Designing a minibinder against the UPF0122 protein GX750_07060

The target is UPF0122 protein GX750_07060, from a Clostridia bacterium: MLDKVTRMAWLYDFYGSLLTEKQRRFVELYYHQDFSLAEIASLTGISRQAVYDLLKRSENALEDYEASLGFLEKYLEQQKIVAQLRELLLKAQVQEDLFRGADQLLTSLLEVYQET

The starting design is a 68-residue minibinder: SLEERLRRRYRRVIRLIERLGRILERIEEIRREDGGPSREQRIGLEAVYDILARLLEEYREDEEEAAQ

In silico complex, binder last:
Amino acid sequence: MLDKVTRMAWLYDFYGSLLTEKQRRFVELYYHQDFSLAEIASLTGISRQAVYDLLKRSENALEDYEASLGFLEKYLEQQKIVAQLRELLLKAQVQEDLFRGADQLLTSLLEVYQET
Amino acid sequence: SLEERLRRRYRRVIRLIERLGRILERIEEIRREDGGPSREQRIGLEAVYDILARLLEEYREDEEEAAQ
């Protein structure tokens, strides 16, 4: 299970384009650039409470998109399946060139989920 | 549109799974020539094949639904 910081960073990667420009800026500062609430307040010229309230609304919006669309859940499930496939192929002791080909395809499969 | 982007994504995944399937067929061909796989190797490859077949079915259903 992902911790909250990691989860919000992933939700932002999937759904950030659906947020307002202001919401995106604050989520980016807090979750990807690790600014504190106080630092964001100083940078943006609003109160610490207003920063917190905007972030909370943004988090709720991201969670609502995930509840409706489920892209993060599907991606995490796909990661587990790819890891299982890699382990099974290693145990099957396939030839190196064929394993490398399969492994590259498994990597490409995960990368499809990271395209916008 | 979002629907067309989802369909394109699902089709790409389907094609990648099909290519994996062809690699599995090649592995089995080589092993037949080398006297066949051990029991453990066979069980491992069967598990991979089963997972890929299930994924392929699921993604084909998702792609069809996105077309509506």
């Amino acid at each position: 299970m992902l911790d909250k910081v990691t989860r919000m960073a992933w939700l932002y990667d999937f759904y950030g384009s659906l947020l307002t420009e202001k919401q995106r800026r604050f989520v980016e500062l807090y979750y990807h650039q690790d600014f504190s609430l106080a630092e964001i307040a100083s940078l943006t010229g609003i109160s610490r409470q207003a920063v917190y309230d905007l972030l909370k609304r943004s988090e709720n919006a991201l969670e609502d998109y995930e509840a409706s669309l489920g892209f993060l859940e599907k991606y995490l499930e796909q990661q587990k399946i790819v890891a299982q496939l890699r382990e099974l192929l290693l145990k099957a002791q396939v030839q190196e060139d064929l394993f490398r080909g399969a492994d590259q395809l498994l990597t490409s499969l995960l990368e499809v989920y990271q395209e916008t | 549109s979002l629907e067309e982007r989802l369909r394109r994504r699902y089709r790409r995944v389907i094609r990648l799974i099909e290519r994996l399937g062809r690699i599995l067929e090649r592995i089995e061909e080589i092993r037949r020539e080398d006297g066949g796989p051990s029991r453990e190797q066979r069980i491992g490859l069967e598990a991979v094949y089963d997972i890929l077949a299930r994924l392929l079915e699921e993604y084909r259903e998702d792609e069809e639904e996105a077309a509506q």

The site is mostly helical and rich in leucine. Binder helix 1 runs from target F71 and V112, past L109 and L105, to L98 and the loop around V94. Binder helix 2 returns along target A92, L88, L85 and I81 toward K74. Changes in binding are judged by how a structure prediction model scores the interface, so structures and outcomes alike are computed, not measured. Below, residues belong to the binder unless marked as the target's.

1. R31F scores below the starting design and is dropped. R31, late in helix 1, hydrogen bonds to the backbone of target A92 and Q93. A phenylalanine side chain cannot make such bonds, and here it only grazes target A92 and V94, which probably gives too little in return.

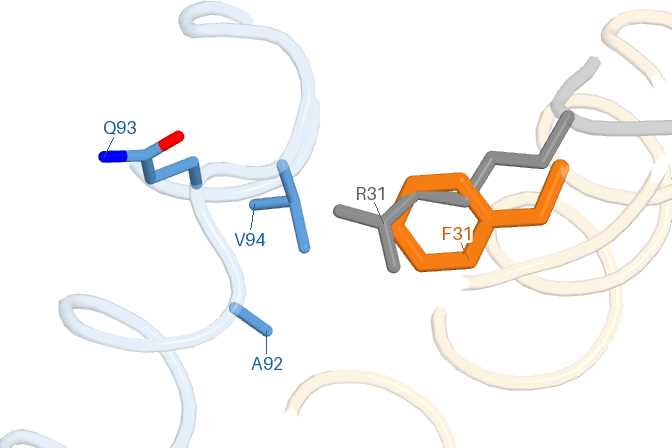
R31F beside target A92, Q93 and V94, with the old side chain gray, the new one orange and target residues blue. Dashes in these pictures mark polar contacts in a single prediction; the text goes by what most predictions agree on, which may be fewer bonds.

2. The mutant combining R12H, I27V, L45Q and D62Q scores far below the start. It replaces R12 and D62, which form salt bridges with target E115 and K74, along with I27, which rests on target V94 and L98, and L45, which meets target A92. The mutant cannot be placed reliably, so its contacts are unknown and no single substitution can be blamed.

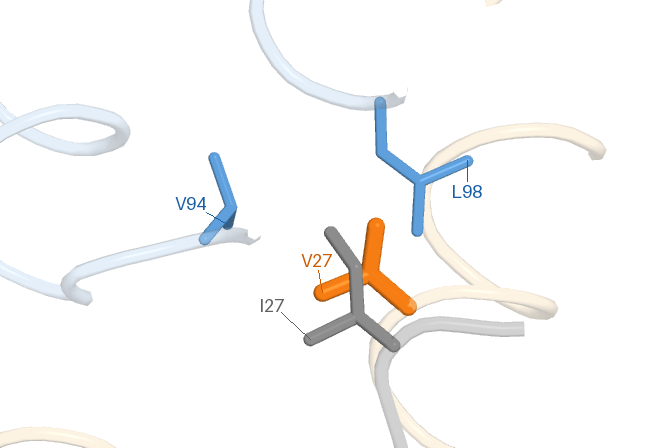
I27V with target V94 and L98.

3. R12E scores about level with the start, which is retained. Reversing this charge on helix 1 breaks the salt bridge to target E115, but E12 lies against target V112 and R9 gains a hydrogen bond to the backbone of target E115. The bridge appears dispensable, or at least replaceable.

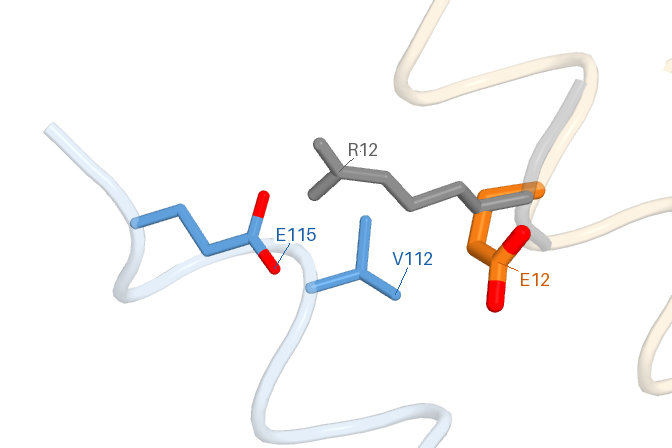
R12E with target V112 and E115.

4. With L20A, the design scores far below the start. L20 sits midway along helix 1, against target A102, L105 and L106. Alanine keeps only a methyl group, and the prediction no longer settles on a trustworthy complex. Leucine's nonpolar bulk probably anchors the helix here.

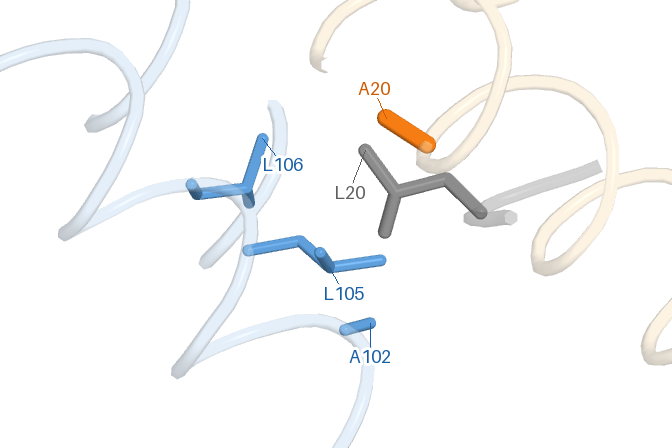
L20A with target A102, L105 and L106.

5. R5I scores above the start and becomes the best design so far. R5, early in helix 1, has no consistent partner, whereas I5 lies against target F71, an aromatic surface well suited to a branched hydrocarbon. The neighbours shift too: L2 reaches target Y65, and R9 meets target F71 and hydrogen bonds to the backbone of target V112. These gains seem to outweigh the loss of the R12 salt bridge and the packing of L6 against target F71 and Y59 against target Q78.

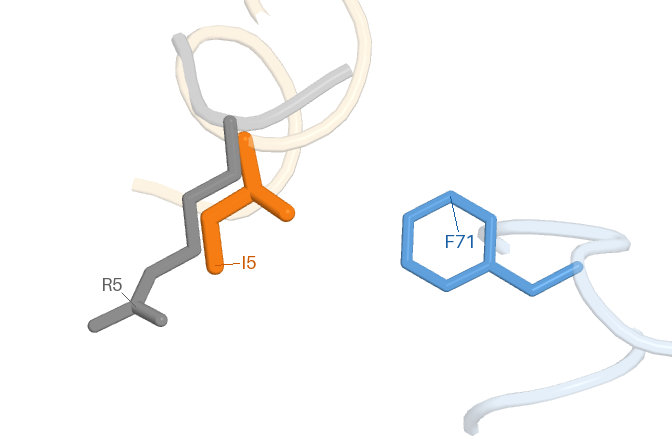
R5I with target F71, the old binder laid onto the new pose.

6. L20E scores far below the best design so far. Glutamate brings a charge to the position facing target A102, L105 and L106, and no dependable arrangement of the chains emerges. The likely reason is the cost of stripping water from a carboxylate in nonpolar surroundings.

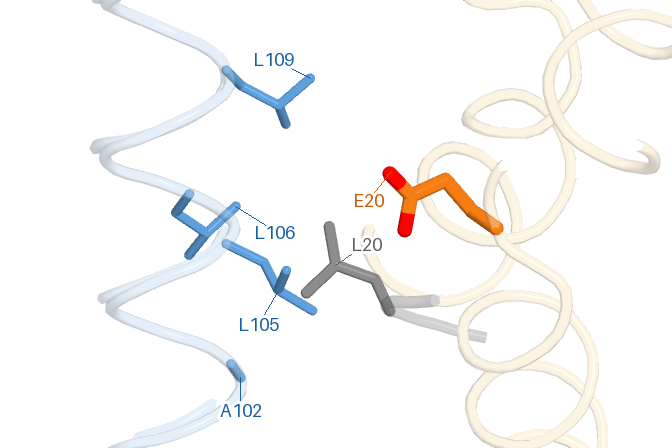
L20E laid onto the earlier design's pose, with target A102, L105, L106 and L109.

7. Together, L6A and G44D score above the best design so far, and both are carried forward with I5. L6, by now resting on target L69, gives way to an alanine against target F71. On helix 2, G44 hardly reaches target L88, while D44 contacts target L88, K91 and A92, placing an acid near a lysine. Elsewhere, Y10 meets target K74, Q41 bonds to the backbone of target A92 and the R12 salt bridge returns, though V13 leaves target Y113. Either substitution, or both, could be responsible.

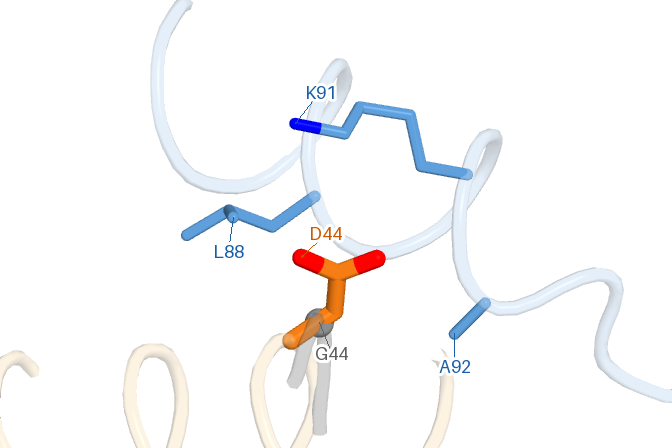
G44D with target L88, K91 and A92.

8. A mutant carrying R12K, R19A, L20W and R31M scores far below the best design so far. K12 preserves the salt bridge to target E115, and A19 still touches target L105. W20 keeps leucine's partners and extends to target L85 and L89, while M31 gives up arginine's backbone hydrogen bonds. Broader contact need not mean better fit: tryptophan may be too large, although its effect is not isolated.

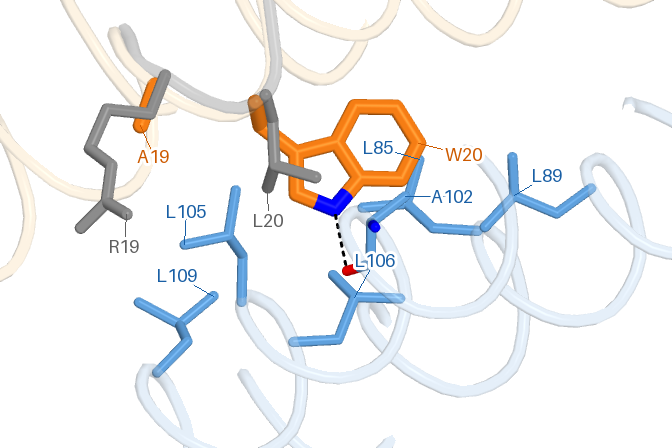
L20W and R19A with target L85, L89, A102, L105, L106 and L109.

9. R9A leaves the score essentially unchanged and is not adopted. R9 spreads over target F71, V112, Y113 and E115 and hydrogen bonds to the target backbone. Alanine retains just the aromatic partners, target F71 and Y113, suggesting that arginine's longer reach brings little net benefit.

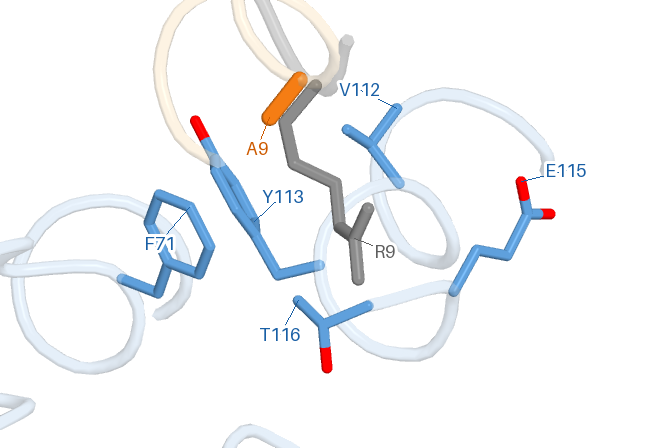
R9A with target F71, V112, Y113, E115 and T116.

10. Pairing A6G with L55F gives a score below the best design so far. Without its methyl group, position 6 only skims target L69 and F71, and glycine also tends to destabilize helices. On helix 2, F55 keeps leucine's contact with target I81 and adds target Q78 and L109. The loss could come from a looser helix, an oversized ring or both.

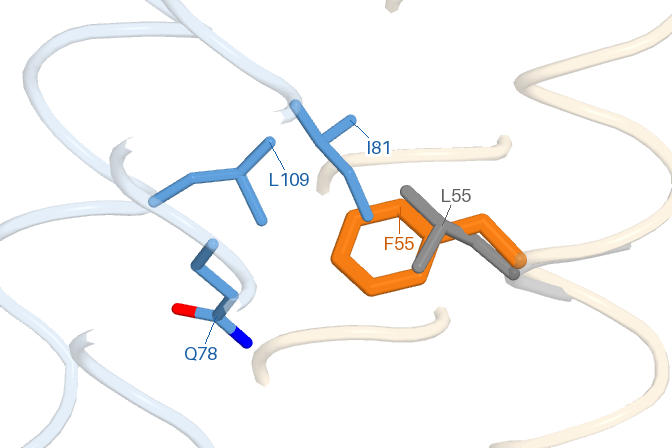
L55F with target Q78, I81 and L109.

11. V48I with Y59H scores on a par with the best design so far, and neither is kept. I48 occupies the same patch as valine, formed by target L85, L88 and L89. H59 preserves the hydrogen bond to target Y113 but loses tyrosine's bond to target Q78 and its contact with target K74. Y10 and V13 gain contact with target Y113 as Q41 lets go of target A92, so gains and losses may cancel.

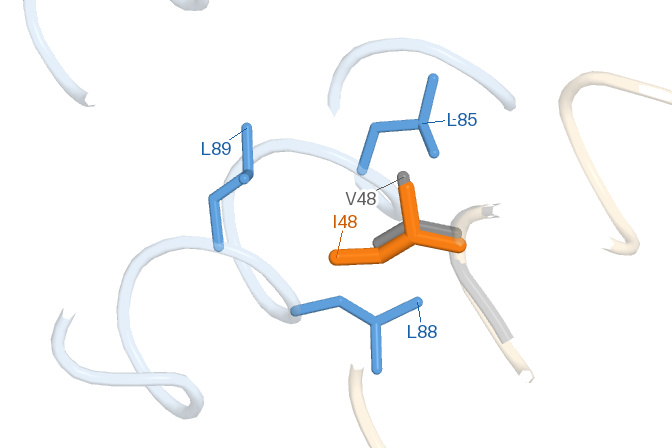
V48I with target L85, L88 and L89.

12. The combination of L20A, I23W, L24P and R31Y scores far below the best design so far. A20 scarcely reaches target L105, and W23 meets target A102 and L105 while abandoning isoleucine's contacts with target L98 and G101. Y31 bonds to the backbone at target Q95 instead of A92 and Q93. P24 has no stable partner and may distort helix 1. Since L20A is very costly alone, it could be enough to explain this result.

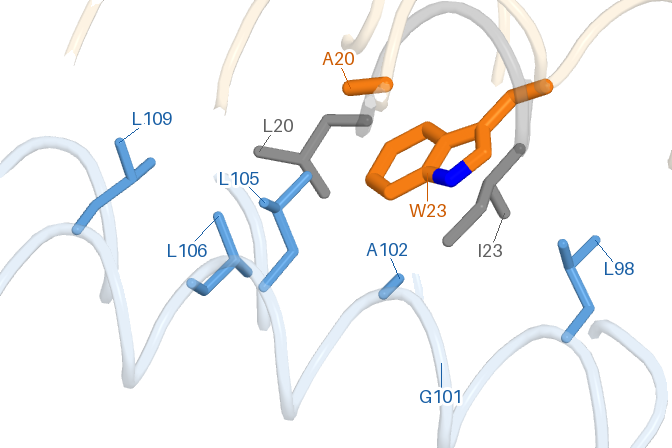
I23W and L20A with target L98, G101, A102, L105, L106 and L109.

13. R9A, R31F, E58K and D62L together score above the best design so far, and all four are carried forward. On helix 2, E58 only brushes target K74, whereas K58 forms a salt bridge with target E77; L62 gives up aspartate's bridge to target K74. A9 sits against target F71 and Y113, and F31 trades backbone hydrogen bonds for nonpolar contact with target V94. In earlier backgrounds R9A alone is neutral and R31F alone is unfavorable, so the new charge pair is a plausible contributor, but no mutant isolates it.

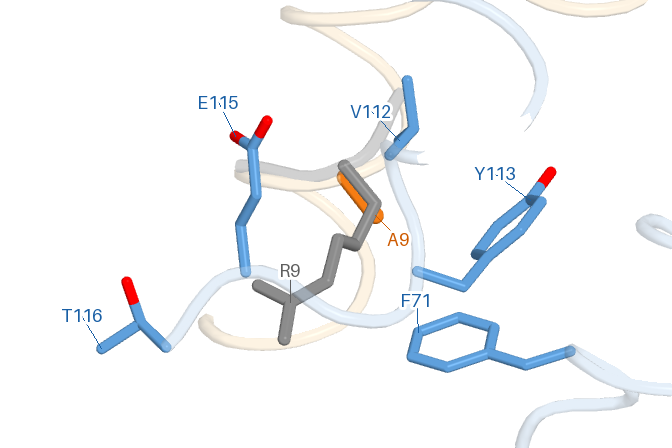
R9A with target F71, V112, Y113, E115 and T116.

14. L45I scores about the same as this new best design, so leucine stays. Both isomers lie against target A92, while nearby I30 gains contact with target Q95 and F31 slips off target V94. This helix 2 position seems indifferent to where its side chain branches.

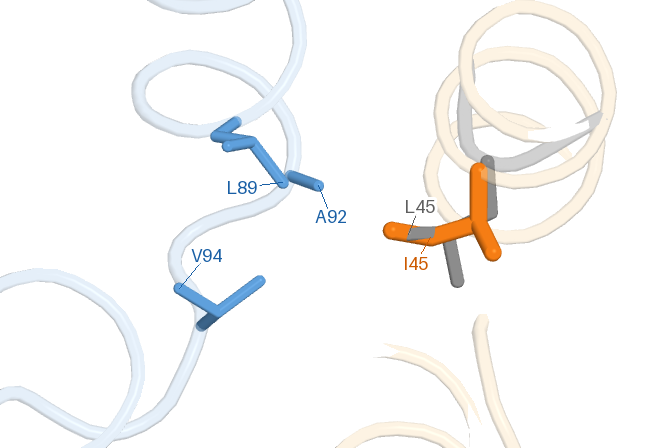
L45I with target L89, A92 and V94.

15. Introducing L2A, Y10E, I23F and L62K puts the score far below the best design so far. A2 keeps target L69 but loses target Y65, and I5 parts from target L18. E10 replaces tyrosine's packing against target K74 with a salt bridge, yet K62 brings a positive charge close to that same lysine. F23 has the same partners as isoleucine. Repulsion and reduced nonpolar contact are reasonable suspects, though they cannot be separated.

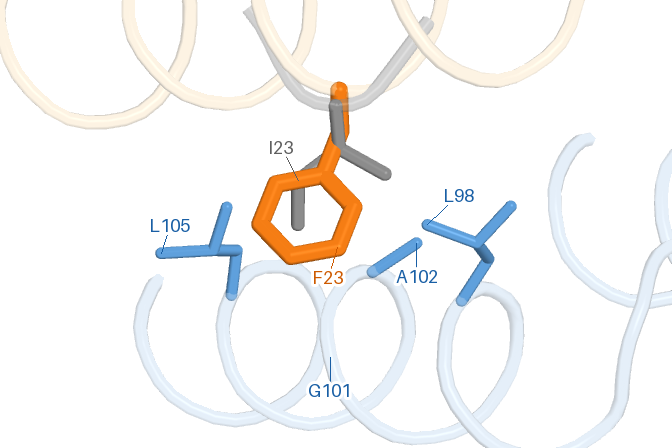
I23F with target L98, G101, A102 and L105.

16. The mutant with R26A, I30D, D34Q and V48I roughly ties the best design so far and is set aside. A26 largely withdraws from target L98 as D30 moves against it, and position 34 has no lasting target contact before or after. I48 again matches valine's contacts with target L85, L88 and L89. The far end of helix 1 appears to accommodate these polar and small replacements.

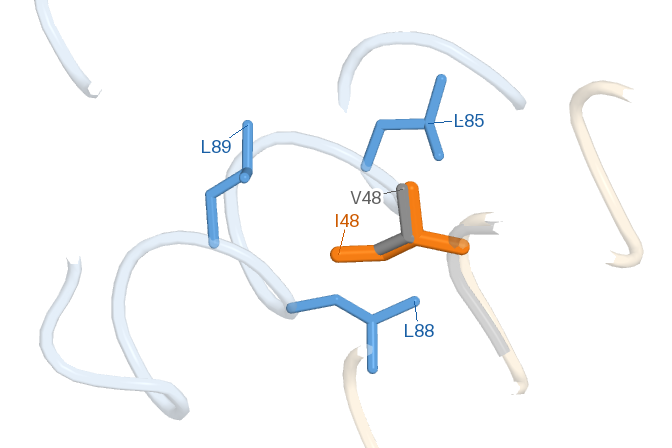
V48I with target L85, L88 and L89.

17. L20Q, I23A, F31M and A47H jointly score far below the best design so far. Q20 keeps leucine's partners and hydrogen bonds to the backbone of target A102, but puts a polar amide in a nonpolar patch. A23 loses target L98, G101 and A102, while M31 and H47 maintain contact with target V94 and L88, respectively. Poorer hydrophobic packing in the middle of helix 1 is the likeliest explanation.

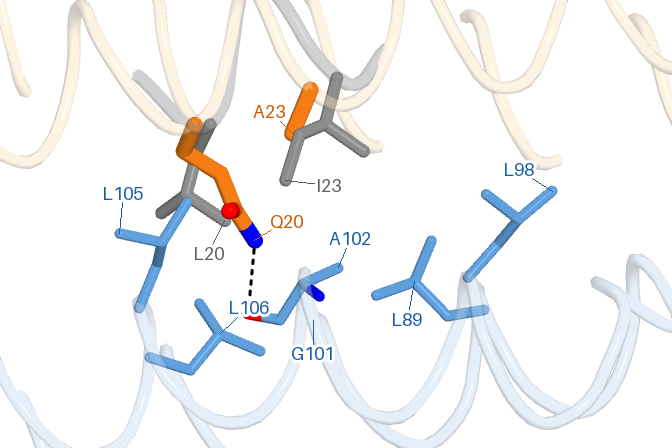
L20Q and I23A with target L89, L98, G101, A102, L105 and L106.

18. With A6N, R26K, F31P and L55F, the mutant scores far below the best design so far. N6 settles against target L69 and K26 keeps target L98, but P31 loses target V94 and is poorly suited to a helix. F55 again extends from target I81 to Q78 and L109, while D44 leaves target L88. Both mutants containing L55F lose ground, although each also carries a helix-weakening residue.

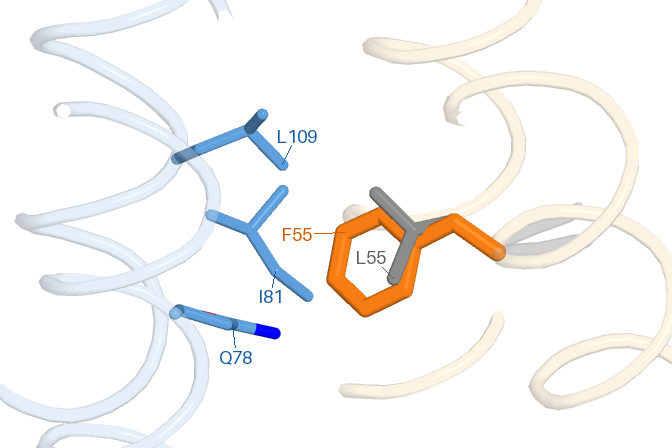
L55F with target Q78, I81 and L109.

19. I27V scores about even with the best design so far and is not taken up. Valine, one carbon smaller, still reaches target V94 and L98, although F31 loses its hold on target V94. This tolerance suggests that I27V alone does not account for the second mutant's result, though the background differs.

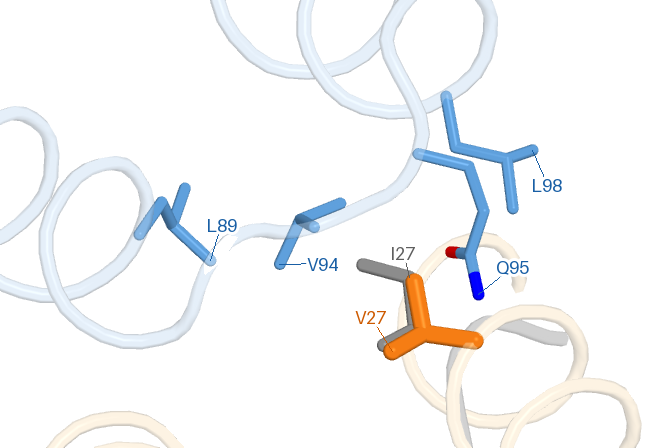
I27V with target L89, V94, Q95 and L98.

The best design overall is mutant 13, which carries R5I, L6A, R9A, R31F, G44D, E58K and D62L. It scores far above the start, and its interface is predicted with confidence.

Its sequence is: SLEEIARRAYRRVIRLIERLGRILERIEEIFREDGGPSREQRIDLEAVYDILARLLEKYRELEEEAAQ

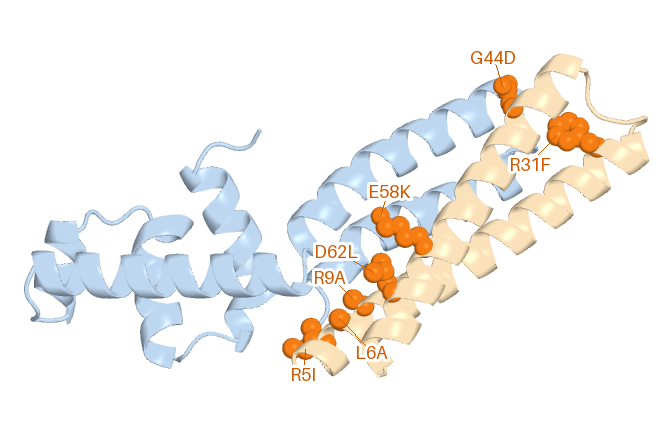
The final complex, with the target pale blue, the binder pale orange and side chains that differ from the start as orange spheres.

The predictions favor a binder with a hydrophobic stripe along both helices. The clearest preference is for leucine at position 20, facing target A102, L105 and L106: alanine and glutamate are very costly alone, and mutants containing glutamine or tryptophan also score far lower. V13, L16, I23 and an aliphatic residue at 27 extend the stripe on helix 1, while L45, V48, I51 and L55 cover the target from A92 to I81. Conservative aliphatic exchanges are tolerated at 27, 45 and 48.

Around this core, the predictions favor isoleucine at 5 against target F71, and alanine suffices at 6 and 9. The best design also pairs D44 with target K91 and K58 with target E77, though each arrives with other substitutions, and Y59 hydrogen bonds to target Q78 and Y113. For better predicted binding, avoid shrinking or charging position 20. On the less certain evidence of combined substitutions, also avoid resizing I23, adding proline or glycine within the helices, enlarging L55, or placing a positive charge beside target K74.